Editing an antibody against acylphosphatase

Acylphosphatase is a small enzyme that hydrolyzes acyl phosphates. The site considered here runs from a helix, through a short loop, into a strand.

The target sequence: MFRIHVMVSGDVQGVWFRISTQDKANELGLTGWVKNLFSNAVEIVAEGDMDNLALLAGWLQDGPPNATVDKISIEWEEKEESEFSSFEIHR

The starting binder, an antibody Fv: VH: EVKLQESGPGLVAPSQSLSITCTVSGFSLEYYNINWVRQPPGKGLEWLGMIRKKRKTYYNSALKSRLSISKDNSKSQVFLKMNSLQTDDTARYYCARLVSFGSPTGESYWGQGTSVTVSS VL: DIELTQSPASLAVSLGQRATISCRASKSLSSSYFIFRFWYQQKPGQPPKLLIYLAKFLASGVPDRFWGSGSGTDFTLNIHPVEEEDAATYYCQHNYNYLITFGAGTKLEIK

Modelled complex:
């Protein structure tokens, strides 16, 4: 079991980014959260199987149709158990 | 059916500019990035640049001062311009839709490429 | 830009054996970006064909005798068992924040 901590920046707020991320994470069976930051970035934490986390990270590099992701940063951590039971949108 | 096709001049004199058009069908340029890659005869692949679905462009840093990529979504065309050609710019030039993570994954589409020879 | 060093430059392998092709990135960006690694096959007179995406996933229609692996700055393409149709040149590719780099290529011959 793994966790990723992802930051995306660019034209990524106000383009359905958080809802689209939740939908993708649910499709991949991942848990965690997504939120907008004051810096006009989006922060994502996701936990689950390594293969599905890689697919989510690849999707985040593209973003939803109306988004423009200029930069993505990803940090990986091995986990024994998940800390989340669902994938939520945070304030 | 996804298809990309390059059209270019074939022969270009040194110091002149190269213009190549990539015409696409089977998908919309509004939703996919397009990359340009060249391959000199008998040599490897060299990435030139990309135009993203929202028109942001990225270029190989070694070639950036000579390159310009643009597109016309309504004509399904992507344009490569390269200035100040020299003989070592002789190559086959490809446009490609590389793997997309926002749609069915694991697919990459390339044109057949167009040969460009830089010679006096 | 990230440089990719591919080795060996050429490789001769008997039918049914394993071929291993290596790719090394010039920077230690592996912890953040190791998944943005790709492998292509190119036969003479043809454009490149995607084999592996996101380091380890098989592209559509690629048989499971191909697989990718790797950690840190190094990643590999493996072919086992090698078949006649695998004679080709293989390229690694990396994507670092929308900047793309290809390795120099490895020519695989069947002996």
């Amino acid at each position: 079991m793994f966790r990723i901590h992802v930051m995306v920046s660019g034209d990524v707020q106000g383009v359905w980014f958080r809802i689209s991320t939740q939908d993708k994470a649910n499709e991949l069976g991942l848990t965690g959260w997504v939120k907008n930051l004051f810096s006009n970035a989006v922060e994502i934490v996701a936990e689950g199987d390594m293969d599905n986390l890689a697919l989510l990270a690849g999707w985040l590099q593209d973003g939803p149709p109306n988004a423009t992701v200029d930069k993505i940063s990803i940090e990986w951590e091995e986990k024994e158990e998940s800390e989340f039971s669902s994938f939520e949108i945070h304030r | 059916e996804v298809k990309l096709q390059e059209s270019g001049p074939g022969l270009v004199a040194p110091s002149q500019s190269l213009s190549i058009t990539c015409t696409v069908s089977g998908f919309s340029l509004e939703y996919y990035n397009i990359n340009w890659v060249r391959q000199p005869p008998g040599k490897g692949l060299e990435w030139l640049g990309m135009i993203r679905k929202k028109r942001k462009t990225y270029y190989n840093s070694a070639l950036k001062s000579r390159l310009s990529i643009s597109k016309d979504n309504s004509k399904s065309q992507v344009f490569l311009k390269m200035n100040s050609l020299q003989t070592d710019d002789t190559a086959r030039y490809y446009c490609a839709r590389l793997v997309s993570f926002g749609s069915p994954t694991g697919e990459s589409y390339w044109g057949q490429g167009t040969s460009v020879t830089v010679s006096s | 830009d990230i440089e990719l060093t591919q080795s060996p430059a050429s490789l001769a392998v008997s039918l049914g054996q394993r071929a291993t092709i290596s790719c090394r990135a010039s920077k230690s960006l592996s912890s953040s970006y190791f998944i943005f690694r790709f492998w292509y096959q190119q036969k003479p007179g043809q454009p490149p064909k995607l084999l592996i995406y996101l380091a380890k996933f098989l592209a559509s229609g690629v048989p499971d005798r191909f697989w990718g692996s790797g950690s840190g700055t190094d990643f590999t393409l493996n072919i086992h068992p090698v078949e006649e149709e695998d004679a080709a040149t293989y390229y690694c590719q990396h994507n670092y924040n929308y900047l793309i780099t290809f390795g120099a290529g490895t020519k695989l011959e069947i002996k």

Binder residues are marked HC for heavy chain or LC for light chain, and unmarked residues are the target's. Numbering is sequential along each chain, not by an antibody scheme. The structures and binding effects may be plausible, but all are computed rather than measured.

The starting design is our initial running best. The first variant changes LC serine 32, which hydrogen-bonds to the backbone of Ile74, to leucine. Set against the running best, its predicted binding is indistinguishable. Leucine rests against Ile74 and Glu75, so added packing may offset the lost bond. Serine stays.

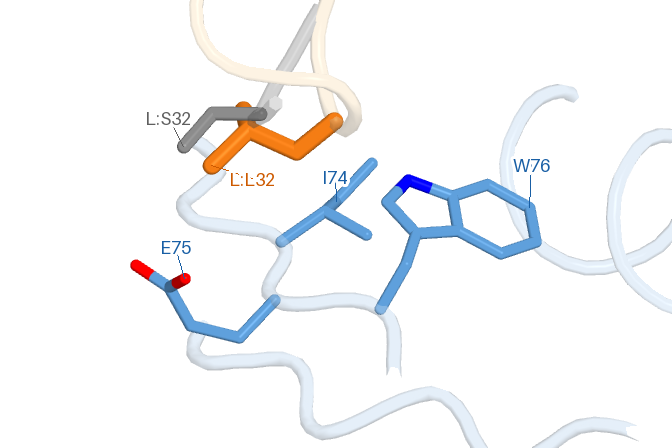
LC serine 32 to leucine, with the old side chain gray, the new one orange, and the target's Ile74, Glu75 and Trp76 blue. Only one of the repeated predictions is pictured each time, with dashes for its possible hydrogen bonds; the text follows the consensus of the predictions, so the two can differ.

The next variant pairs HC lysine 54 to phenylalanine with LC serine 31 to aspartate. The lysine lies against Asn66, while the serine grazes Ile74, Glu75 and Trp76. Once both edits are introduced, the modelled binding is neither tighter nor weaker. The ring meets Pro65 and Ala67, and the aspartate only brushes Trp76. One loop contact seems to replace another, and neither edit is kept.

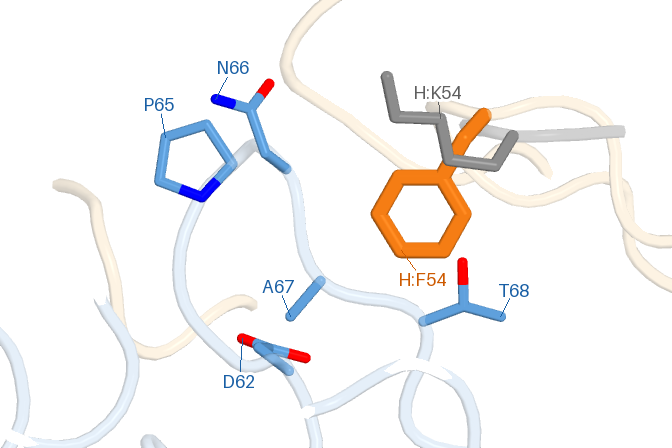
HC lysine 54 to phenylalanine, beside Pro65, Asn66 and Ala67.

LC serine 32 to isoleucine again replaces the partner of the Ile74 backbone. The way I see the prediction, this is a non-event for binding. Isoleucine contacts Ile74 and Trp76, and new contacts appear elsewhere, but as with leucine, the gains apparently just cover the lost bond. Serine remains.

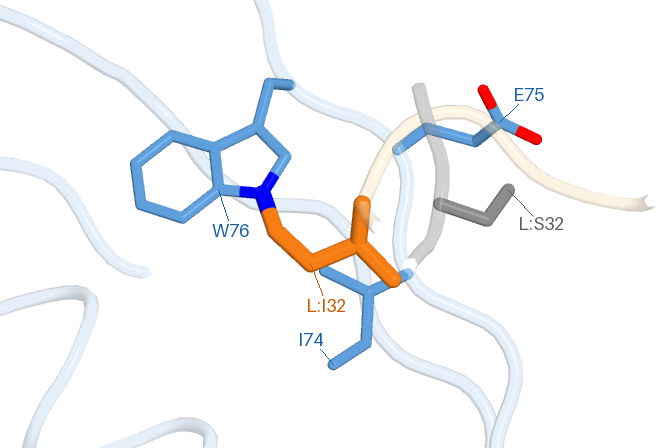
LC serine 32 to isoleucine, beside Ile74, Glu75 and Trp76.

LC leucine 54 to phenylalanine enlarges a side chain that sits against Leu55 on the helix. Compared with the running best, predicted binding is inferior, and the edit is dropped. The ring may be too bulky, but the complex is too uncertain for its contacts to tell us.

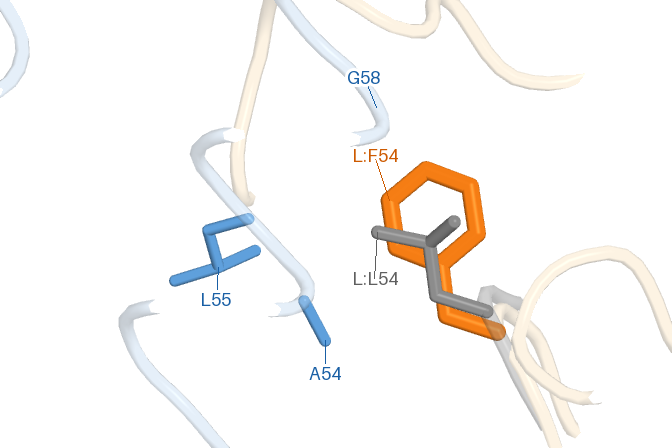
LC leucine 54 to phenylalanine, near Ala54, Leu55 and Gly58.

LC tyrosine 33 to histidine alters a residue that hydrogen-bonds to the backbone of Ile72. With it in place, the binder is expected to hold about as tightly, so tyrosine stays. Histidine finds no lasting contact, while LC Phe36 picks up Ala57. The bond appears dispensable here, or else compensated.

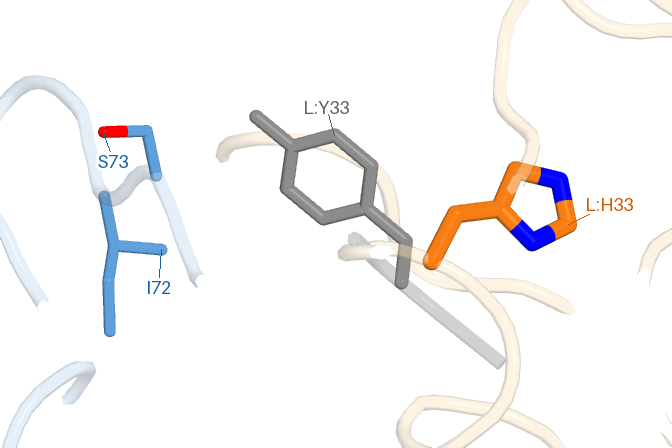
LC tyrosine 33 to histidine, near Ile72 and Ser73.

LC leucine 54 to valine shortens the side chain facing Leu55. I read this as making no real difference to predicted binding, and leucine stays. Valine touches Ala54 and Leu55, and HC Arg52 gains a salt bridge to Asp62, but hydrogen bonds to Asp62 and Ile72 disappear. These shifts may cancel out.

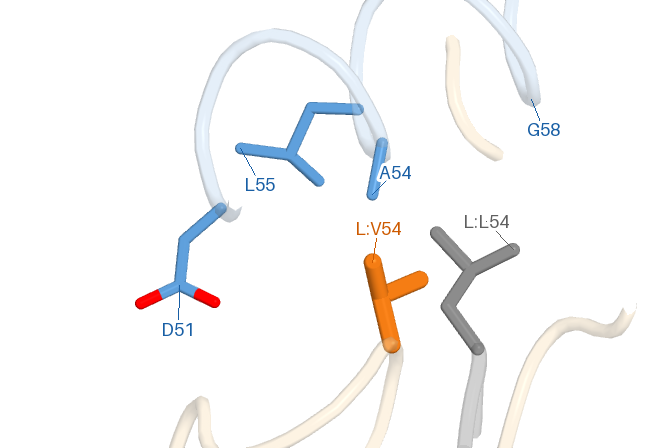
LC leucine 54 to valine, beside Ala54 and Leu55.

LC lysine 56 to arginine changes the salt-bridge partner of Asp51. Set against the running best, this variant's computed binding is superior, and it takes over. The bridge persists, with no new contact to explain the gain. Arginine's flat guanidinium group may simply meet the carboxylate with better geometry.

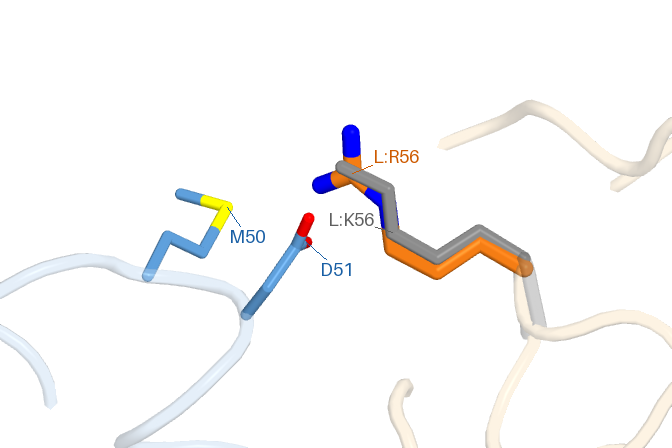
LC lysine 56 to arginine, beside Met50 and Asp51.

HC glycine 102 to histidine adds a side chain where the binder only skims Trp59 and Asp62. Once it is introduced, predicted binding is neither stronger nor weaker, so glycine stays. Histidine lies along Asp62, Gly63 and Pro64 and hydrogen-bonds to the Gly63 backbone. Perhaps the cost of shedding water absorbs the benefit.

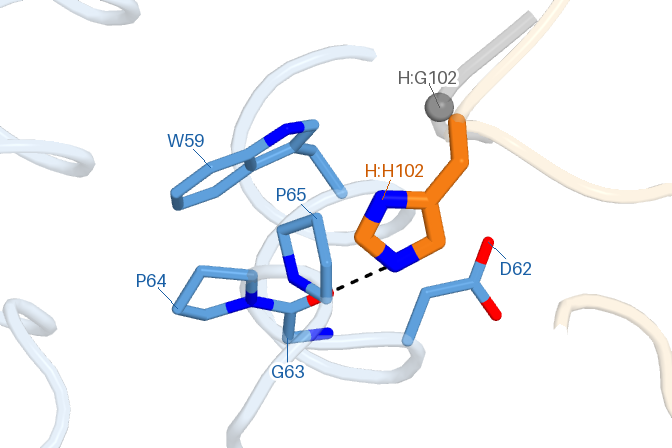
HC glycine 102 to histidine, beside Asp62, Gly63 and Pro64.

Another variant combines HC phenylalanine 101 to leucine with LC leucine 54 to lysine. The phenylalanine covers Gly58, Trp59 and Asp62, its backbone bonding to Asp62, while the LC leucine touches Leu55. To my eye, this is a large loss for predicted binding, and both edits are discarded. HC Leu101 contacts Gly58 and Gln61, the lysine hardly reaches Leu55, and bonds to Ile72 and Ile74 vanish. Removing a broad ring from the helix and placing a charge by a hydrophobic residue could each hurt, but their effects cannot be separated.

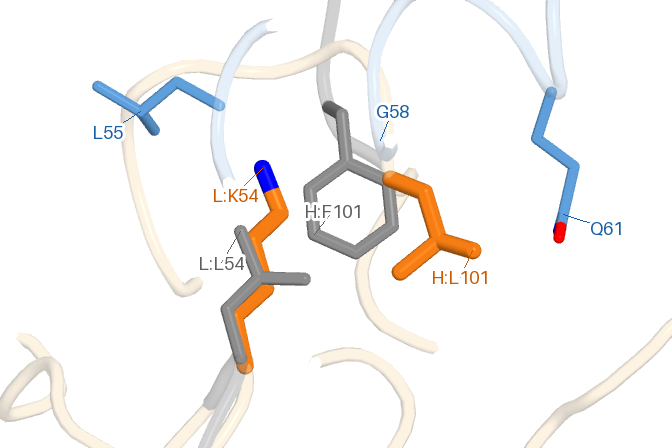
HC phenylalanine 101 to leucine and LC leucine 54 to lysine near Leu55, Gly58 and Gln61, with the old binder overlaid on the new pose.

HC lysine 54 to tyrosine replaces a residue that now both touches Asn66 and bonds to its backbone. Against the running best, modelled binding comes out weaker, so lysine stays. Tyrosine keeps the bond and leans on Ala67 and Thr68. These contacts do not explain the loss, and phenylalanine was tolerated here in a paired edit.

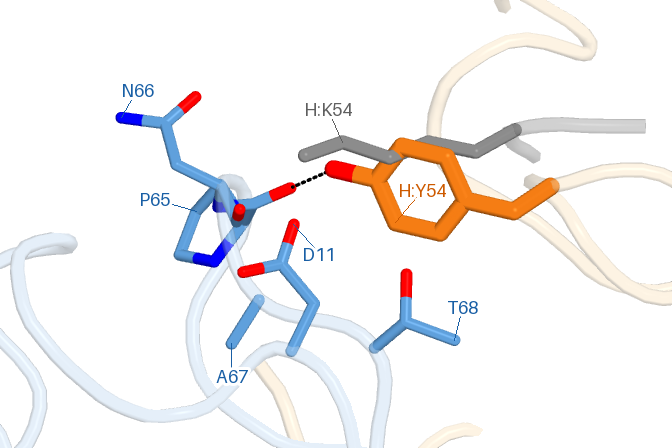
HC lysine 54 to tyrosine, beside Asn66, Ala67 and Thr68.

LC tyrosine 98 to phenylalanine removes a hydroxyl. The tyrosine hydrogen-bonds to the backbones of Gln61 and Val69 and nestles against both residues and Asp70. Once edited, the design is predicted to be a tighter binder and becomes the running best. The ring keeps its packing without the bonds, suggesting that they did not repay the cost of burying a polar group.

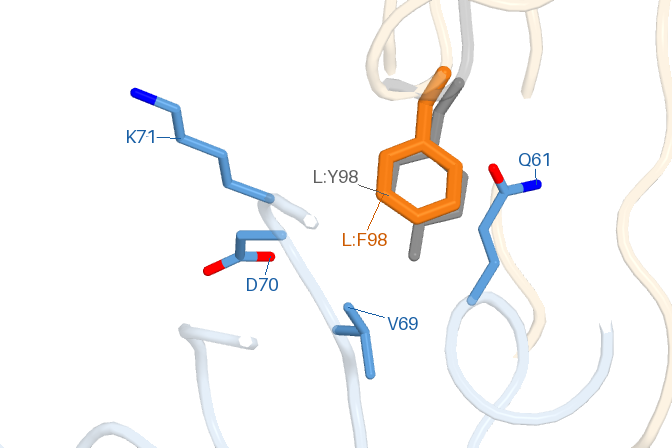
LC tyrosine 98 to phenylalanine, beside Gln61, Val69 and Asp70.

LC tyrosine 33 to tryptophan enlarges a residue that rests on Ile72 and bonds to its backbone. As I see it, this is a loss for computed binding, and tyrosine is retained. Tryptophan makes no stable contact, and HC residues 100 to 102 lose interactions with Asp62. Since histidine gave up the Ile72 bond harmlessly, that wider disturbance is the likelier cause.

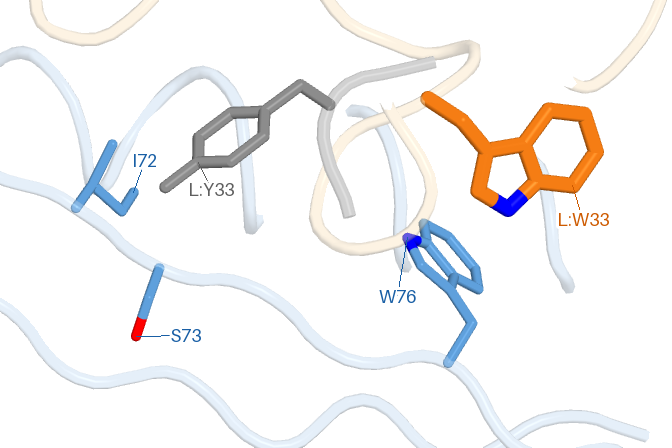
LC tyrosine 33 to tryptophan, near Ile72, Ser73 and Trp76.

HC glycine 102 to histidine now comes with LC serine 30 to aspartate. In the running best, the glycine's backbone bonds to Asp62, and the serine has no consistent target contact. Set against that design, the variant shows superior predicted binding, and both edits carry forward. Histidine only brushes Trp59, Asp62 and Gly63, and aspartate finds no steady partner. However, HC Lys53 gains bonds to the backbones of Asp62 and Gly63, while a few LC contacts lapse. The benefit may be indirect, and neither edit can claim it: histidine alone was neutral in an earlier design, and aspartate is untested alone.

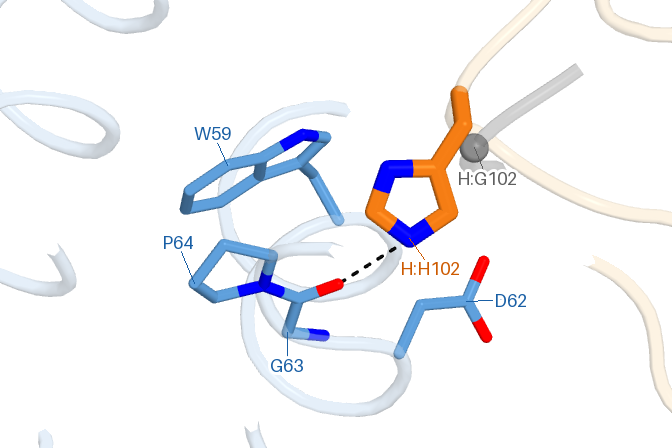
HC glycine 102 to histidine, near Trp59, Asp62 and Gly63.

LC serine 31 to glycine removes a side chain that currently has no regular contact with the target. With this edit, the design becomes a weaker binder in the prediction, so serine stays. Glycine's backbone bonds to Trp76, and other contacts shift without accounting for the result. A more flexible loop might cost more to order on binding.

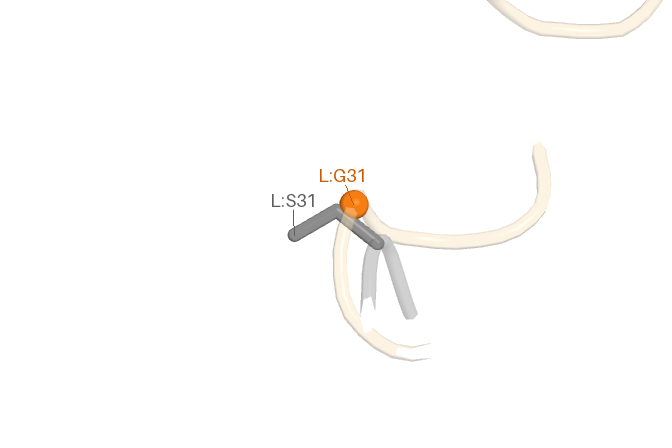
LC serine 31 to glycine, with the old binder overlaid on the new pose.

HC tyrosine 31 to glutamate is paired with HC leucine 98 to phenylalanine. The tyrosine sits against Pro65, while the leucine has no persistent target contact. I read the pair as a loss for predicted binding, and neither is kept. Neither new residue engages the target steadily, and despite added LC contacts, HC Lys53 loses its bonds to Asp62, Gly63 and Pro64. A looser hold on the target's loop is the likely reason, though either edit could be responsible.

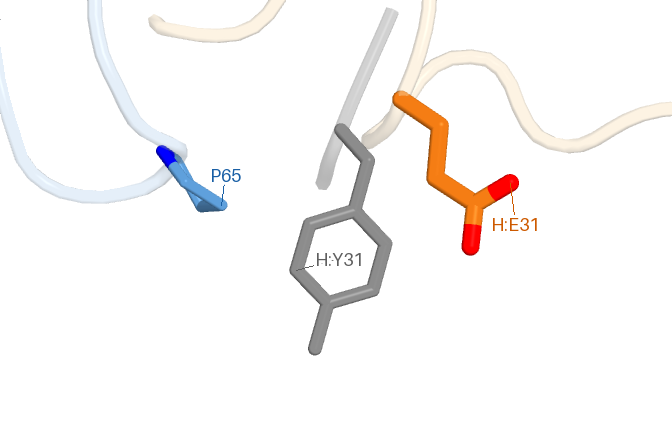
HC tyrosine 31 to glutamate, near Pro65.

The best design overall carries LC lysine 56 to arginine, LC tyrosine 98 to phenylalanine, HC glycine 102 to histidine and LC serine 30 to aspartate. It is predicted to bind far better than the start, with a confidently modelled interface.

Its sequence: VH: EVKLQESGPGLVAPSQSLSITCTVSGFSLEYYNINWVRQPPGKGLEWLGMIRKKRKTYYNSALKSRLSISKDNSKSQVFLKMNSLQTDDTARYYCARLVSFHSPTGESYWGQGTSVTVSS VL: DIELTQSPASLAVSLGQRATISCRASKSLDSSYFIFRFWYQQKPGQPPKLLIYLARFLASGVPDRFWGSGSGTDFTLNIHPVEEEDAATYYCQHNYNFLITFGAGTKLEIK

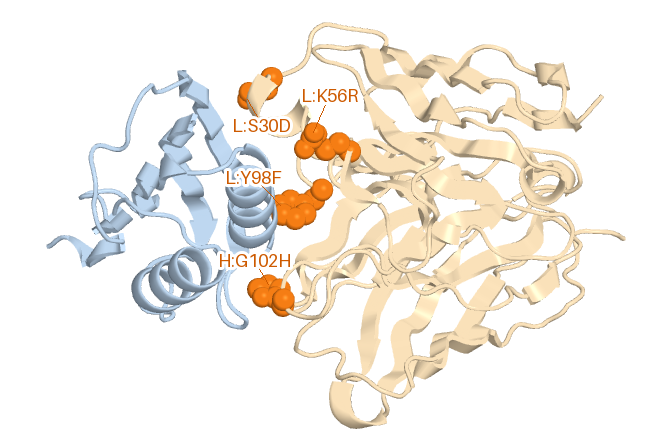
The final complex, with the target pale blue, the binder pale orange and the changed side chains as orange spheres.

Along this target's helix, the predictions favor hydrophobic cover beside a salt bridge: rings at HC 101 and LC 57, a modest aliphatic side chain at LC 54, and arginine at LC 56 facing Asp51. Between Gln61 and Val69, they prefer phenylalanine to tyrosine at LC 98. In the favored design, HC Tyr31 and HC Lys53 hold the loop, with HC His102 and LC Asp30 helping as a pair. HC Arg52, LC Ser32 and LC Tyr33 bond to the strand's backbone, and HC Lys56 pairs with Asp70.

The predictions discourage extra bulk at LC 33 and LC 54, tyrosine at HC 54, glycine at LC 31, and the paired edits that remove the rings at HC 101 or HC 31. They favor refining existing interactions, since added contacts alone often leave expected binding no better.